User: What is the target, and how does the starting design sit on it?

Target: MPDYYEENFEFLKSFHPLSRKNYDKLFSIAEFKEFKANERLVNFGDIPQNLYLINKGVTRGYFISESEKELTKTLFTPIDFFASFTALIENQPSGFAFETLTDCHIYEIDHKAFAKLCQSNFEILKFYSRFLEFLFKVGELNHIEVASLDAKQRYLKLRQRIPEIDNLIPQYQIASYLNITPVQLSRIRAKLY

Starting design: MSEDVKEFFRAKRKLIKLARKAKELDFEKLEKQLKKVLRNYVKAVKNSPPEEAEYVRSYFDFI

A model of the two together, with the target as the first chain:
């Protein structure tokens, strides 16, 4: 069984200092799972119970548009948190599905257990507050970049974030993330090489 | 911008300010404000013209 204990400790500390004692509490409520490619973590309409932390592979979060097309909102790669967050916090059906695009190693973290730790432990609460600050500040910065970037620029930025992405997932999944057709992506790629 | 979009950004700014408070941080206040942000997000996406809805969606990648 893979051991991500130390790697994940360093990742969590990137948000806020965290004692090993309190990290062990967080680690104890996390359940390790292995997934094959193309497995669902969250289905449309599920009332989600978990936060997720990915240590290996690629997972996508996507929704169905008004034109009934799948639109991939986010690709999650190691090391990162993800969740159907609004649905999780509000105890509501998810408008998103999450599915693996490769074999993945993922920790499932029960949200109610995490909330109990925040209620009884100020260091863990402070960690959560810094995580939320990061989440919403990063979204603000990403918006500015998305508003100014065309599809080619967004593809290049994706390549910078995940250098092996073209080898890891099918081109049509990359095109879905970029909100362009596979033909348009092929044309962008042809101009780069 | 629609009023729903303005309310989302107001709620988001309040959440960030609350998250930064070292002395007065408590889970119930943080969660209450987080829920307000998320509810306003949903309203803004649902009730706004398509271009404004997409604008709001671009601010929140974690979902």

Expert: The target is a Crp/Fnr family transcriptional regulator from a Flavobacteriaceae bacterium. All structures and binding changes here are computed, not measured.

The binder has three helices. Its K12, L15 and I16, in the first, rest on target F136. From the second, F27, L30, L34 and L38 cover a largely nonpolar surface including target F85, I89, Y128 and L132. The third reaches target H143, and the tail tucks F62 among target aromatics. This design is the initial template.

User: What do K12F, K35R and S58T together do to predicted affinity?

Expert: They reduce it. In the first helix, F12 keeps target F136 but loses the salt bridge to target E140. R35 gains a bridge to target E90, and T58 adds target V146 while keeping H143. The lost bridge may matter, but no mutation is isolated.

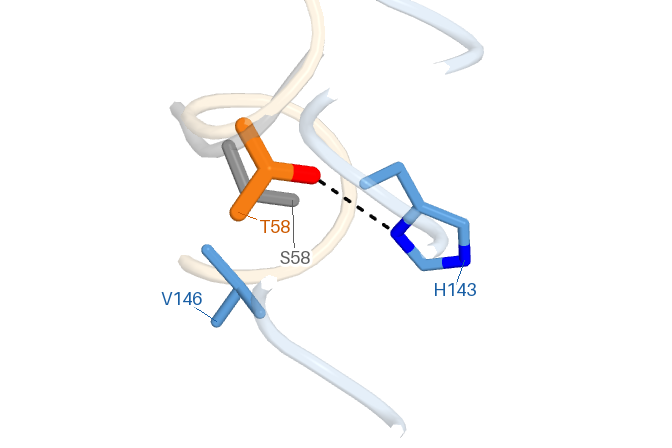
S58T near target H143 and V146, with the old side chain gray, the new one orange and target residues blue. Throughout, dashed lines are the polar contacts of just the one model drawn; a bond that most other predictions lack is treated as absent in the text.

User: Is the D26N, E31P, F62E variant expected to bind worse?

Expert: Yes, far worse, and it has no reliable pose. Binder D26 and E31 had little contact, but proline could disrupt the second helix. Glutamate at 62 would also put a charge where phenylalanine met target F81, F82 and F131. Either could contribute.

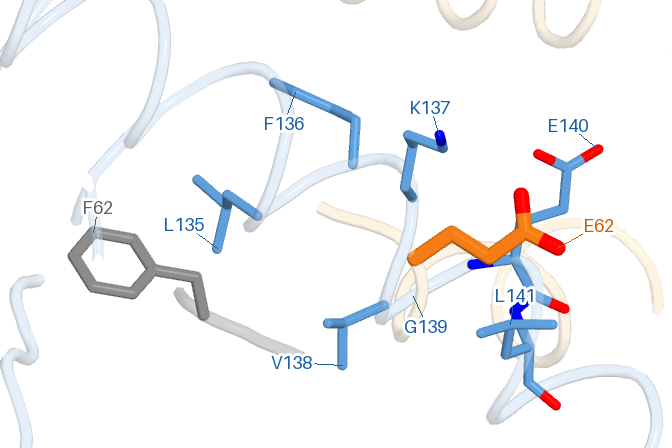
F62E, with the variant laid onto the earlier pose, near target L135 through L141.

User: True or false: F62V would outperform the template.

Expert: False, they are predicted to roughly tie. Valine keeps target F85 and L135 but gives up the rest of the pocket, suggesting that a smaller nonpolar group suffices here.

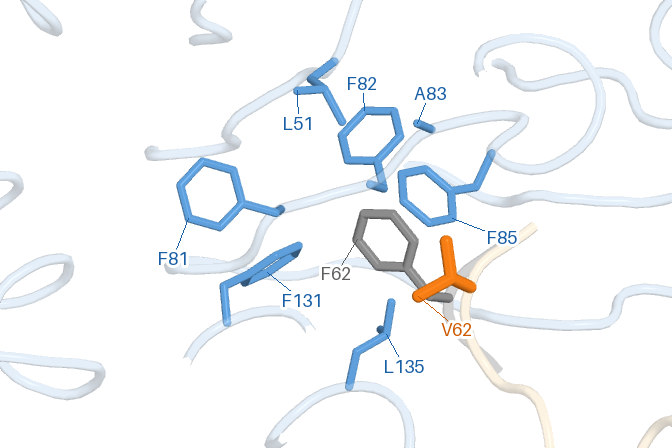
F62V with target F81, F82, F85 and L135.

User: How does F27E affect predicted affinity?

Expert: It lowers it. At the start of the second helix, F27 lay against target A115, C118, Q119, L125 and Y128. Glutamate touches only target F122, and the binder shifts. A charge probably suits this mostly nonpolar patch poorly.

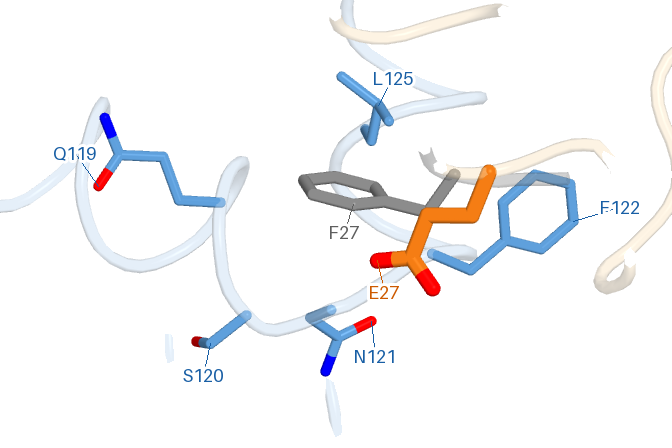
F27E near target Q119, F122 and L125, with the old binder laid onto the new pose.

User: Should L15W, F62Y and I63Y together weaken binding?

Expert: Yes, greatly, in the prediction. W15 spreads across target S129, L132, E133 and F136. Y62 leaves the aromatic pocket for target V138 and N142, and Y63 loses the backbone hydrogen bond to target S84. The pose shifts, perhaps to accommodate the combined bulk.

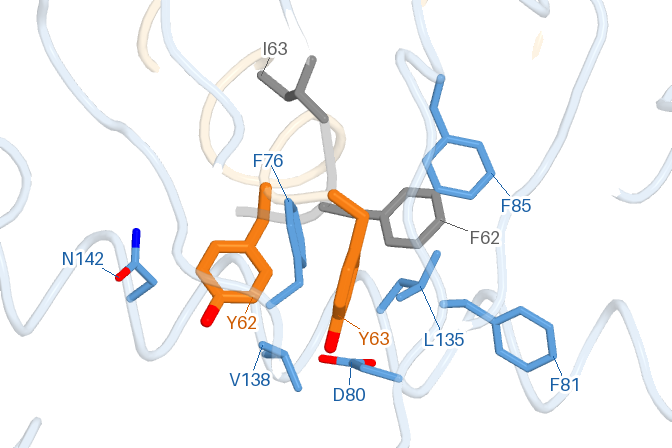
F62Y and I63Y with target F76, D80, L135, V138 and N142.

User: True or false: A19Q, L34W and I63Q would beat the template.

Expert: False, the variant is predicted to fall far behind, with no dependable pose. Binder A19 sat against target S129, L34 among target F85, I89, L132 and F136, and I63 against target F96. Crowding at the first two sites is plausible, though unproven.

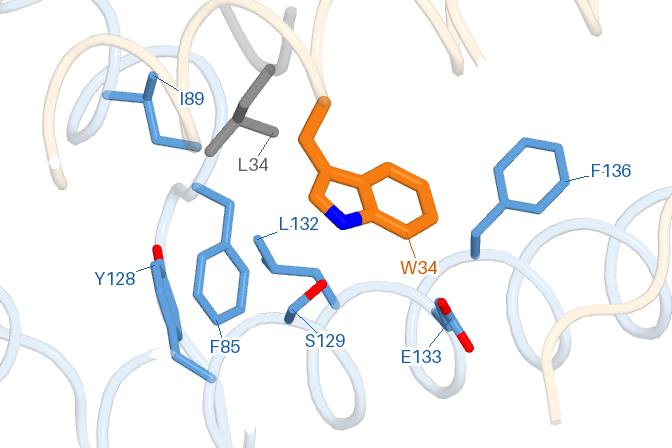
L34W among target F85, I89, L132 and F136.

User: What is predicted for I16W, Y55Q and D61L?

Expert: Reduced affinity. W16 adds target E133, and Q55 still touches target H143. In the tail, L61 keeps its backbone bond to target T74 but replaces a hydrogen bond to target N142 with packing. Losing that polar pairing is one possible cause.

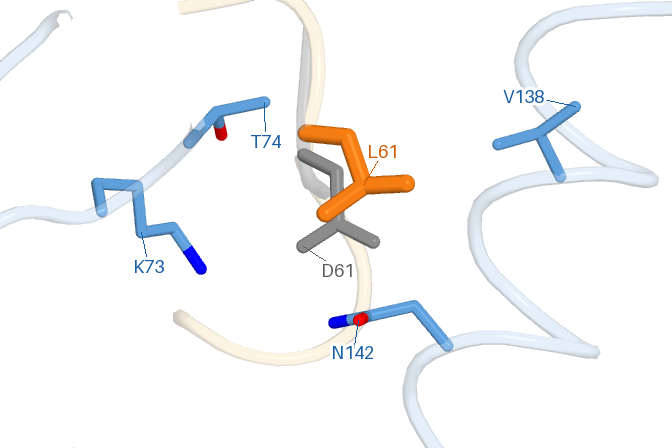
D61L near target T74, V138 and N142.

User: Is I63V going to bind worse?

Expert: No, about equally in the model. The terminal residue keeps target F96 and trades K73 and the S84 backbone bond for F98. Either branched nonpolar side chain seems to suit these rings.

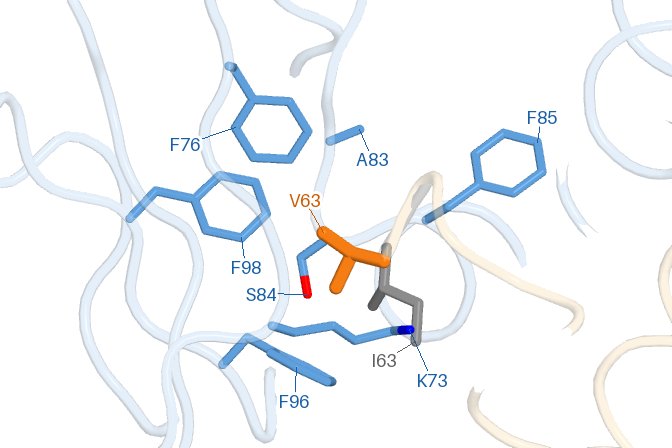
I63V near target K73, S84, F96 and F98.

User: True or false: F27Y would improve on the template.

Expert: False, the prediction is about level. Tyrosine loses target Y128 but keeps the rest of the patch, so the added hydroxyl appears tolerated.

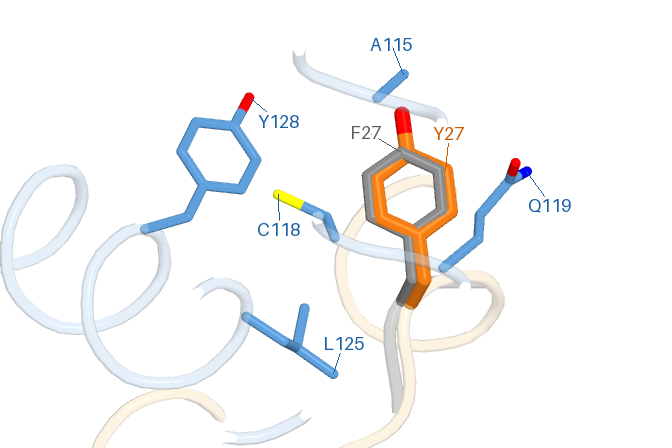
F27Y with target A115, C118, Q119, L125 and Y128.

User: What does Y41R do to computed affinity?

Expert: It leaves it about the same. Y41, in the second helix, only grazed target T86, and arginine finds no lasting partner, so there was probably little to lose.

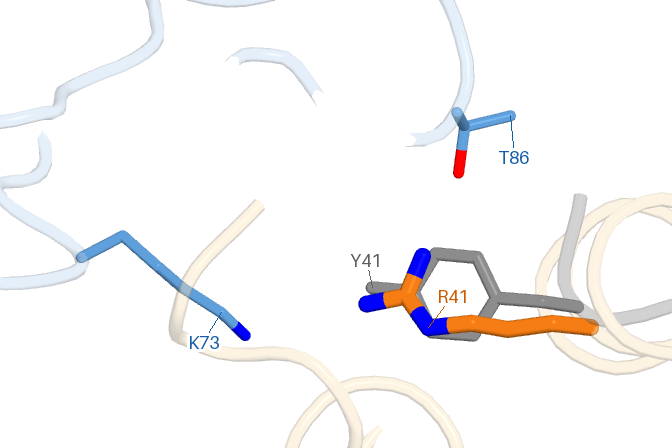
Y41R near target K73 and T86.

User: Is F60M expected to bind less well?

Expert: No, about as well. At the end of the third helix, methionine keeps target F136 but loses L135 and the backbone bond to K73. The ring seems dispensable.

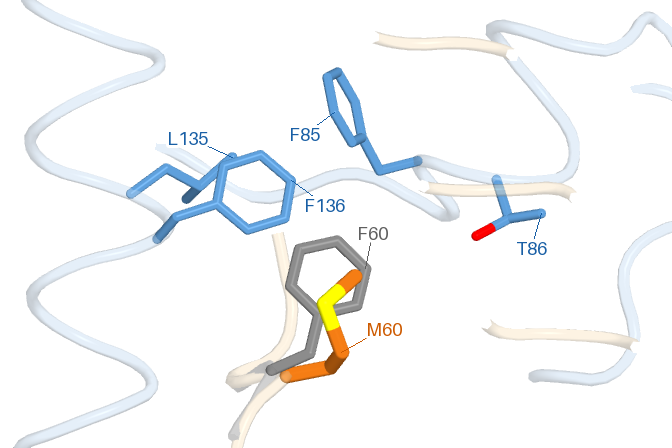
F60M near target L135 and F136.

User: True or false: F60L would come out ahead.

Expert: False, a near tie is predicted. Leucine preserves the contacts with target K73, L135 and F136, again suggesting that nonpolar character is enough.

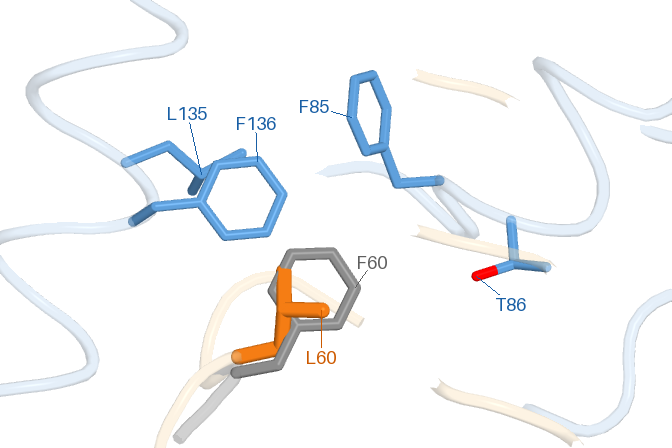
F60L near target L135 and F136.

User: How does R39Q change predicted affinity?

Expert: Hardly at all. The second helix's salt bridge to target E90 becomes a hydrogen bond, so a neutral polar partner apparently serves too.

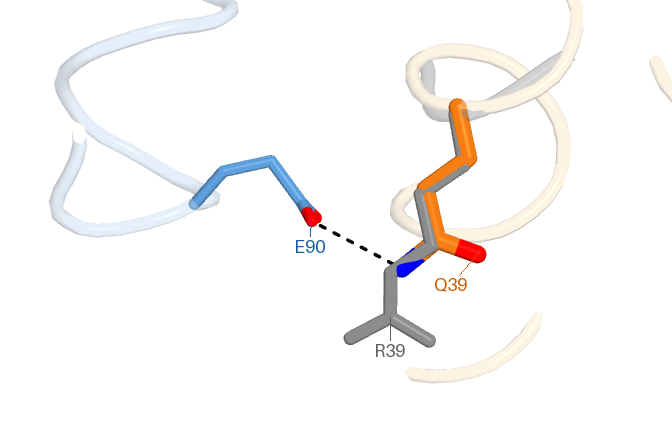
R39Q beside target E90.

User: Will E24G bind worse?

Expert: No, it is predicted to bind better, and it becomes the template. Neither residue makes lasting target contact from this loop between the first two helices. Nearby, binder K21 gains a backbone hydrogen bond to target K126. Glycine may ease the turn, but its own contacts explain nothing.

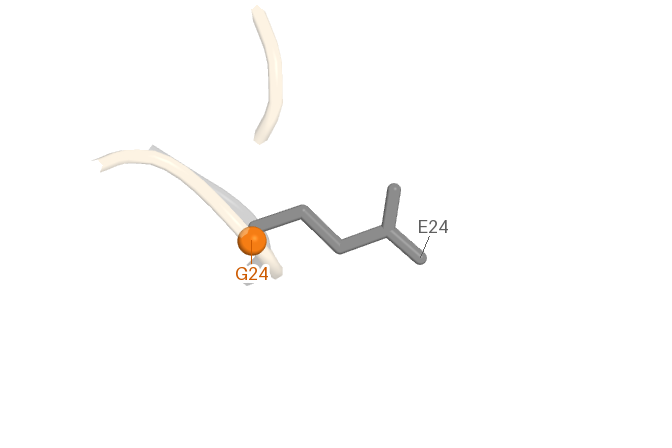
E24G, with no target residue close enough to draw.

User: True or false: adding K12M, F27A and Y55R would outperform this template.

Expert: True, according to the prediction, and all three carry forward. M12 gives up the bridge to target E140 and lies against target L132, E133 and F136. R55 now bridges to E140 while keeping target H143. A27 leaves the old patch for target F122, and the pose shifts, bringing binder F8 and F9 onto target F136. The mutations may cooperate, so none earns the credit alone.

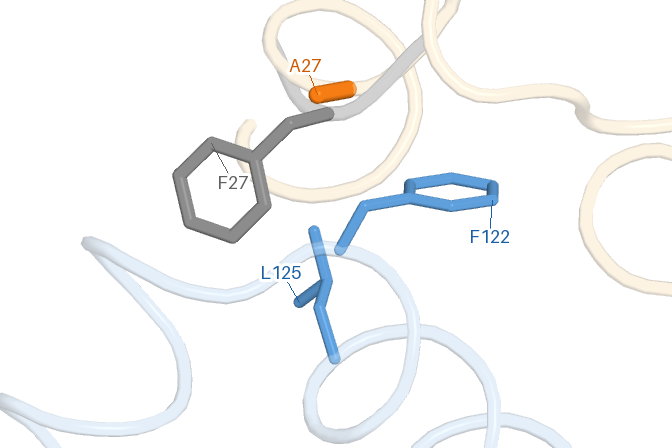
F27A near target F122 and L125, with the old binder laid onto the new pose.

User: What does V42I do to predicted affinity?

Expert: Very little, so the template stays. In the second helix, isoleucine keeps target I89 and E90 but loses T86, which binder Y41 now hydrogen-bonds. The changes may offset each other.

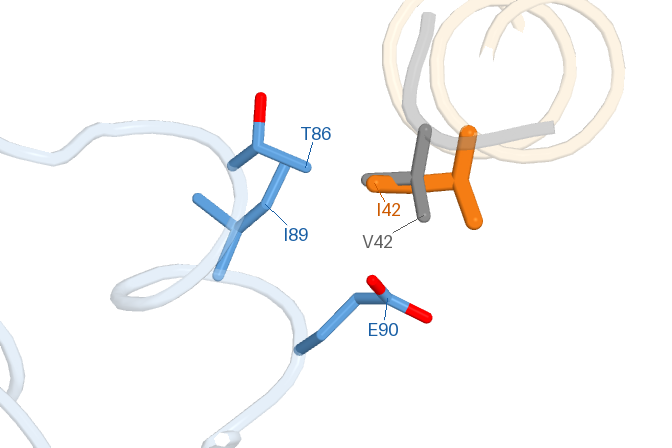
V42I with target T86, I89 and E90.

User: Is the L30W, R55Q, D61Y variant expected to bind worse?

Expert: Yes, far worse. W30 reaches more of the target helix, including Y128 and L132, but Q55 loses the bridge to target E140. Y61 swaps aspartate's hydrogen bonds with target F85 and T86 for a backbone bond to T74. Those polar losses plausibly outweigh the added packing.

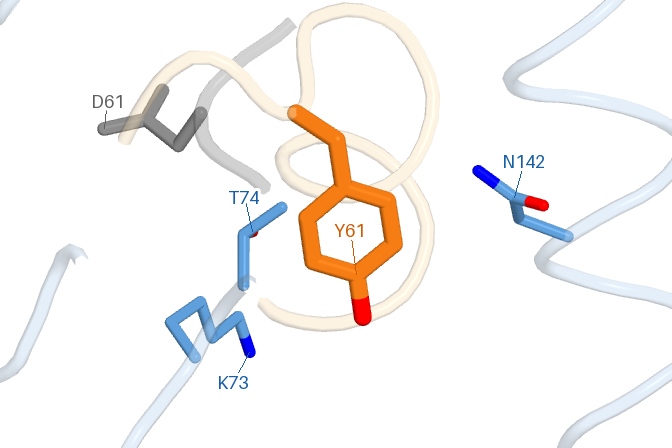
D61Y near target K73, T74 and N142, with the old binder laid onto the new pose.

User: Which design is best overall?

Expert: The one carrying K12M, E24G, F27A and Y55R. It is predicted to bind far better than the start, with a confidently modelled interface.

Final design: MSEDVKEFFRAMRKLIKLARKAKGLDAEKLEKQLKKVLRNYVKAVKNSPPEEAERVRSYFDFI

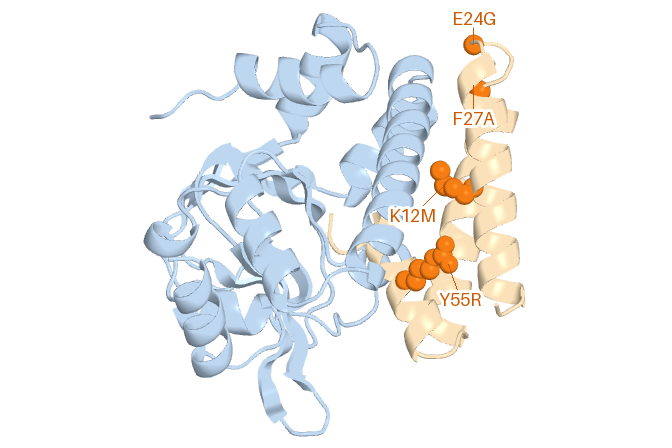
The final complex, with the target pale blue, the binder pale orange and side chains that differ from the start as orange spheres.

User: What does this target want from a binder?

Expert: The predictions favor a nonpolar core: binder F8, F9 and M12 on target F136, and L34, L38 and F60 across target F85, I89, Y128, L132 and L135. Around it, binder R20, K46, E54 and R55 pair with target E133, E90, K73 and E140 respectively, while D61 hydrogen-bonds to the backbone of target F85 and T86. Glycine is favored at binder position 24, and alanine fits at 27 alongside M12 and R55. Positions 60, 62 and 63 each tolerated smaller nonpolar residues in the starting pose.

The predictions disfavor glutamate at 27. More tentatively, since these came only in combinations, they argue against proline in the second helix, a charge at 62, replacing D61, and adding large aromatics to the core or tail.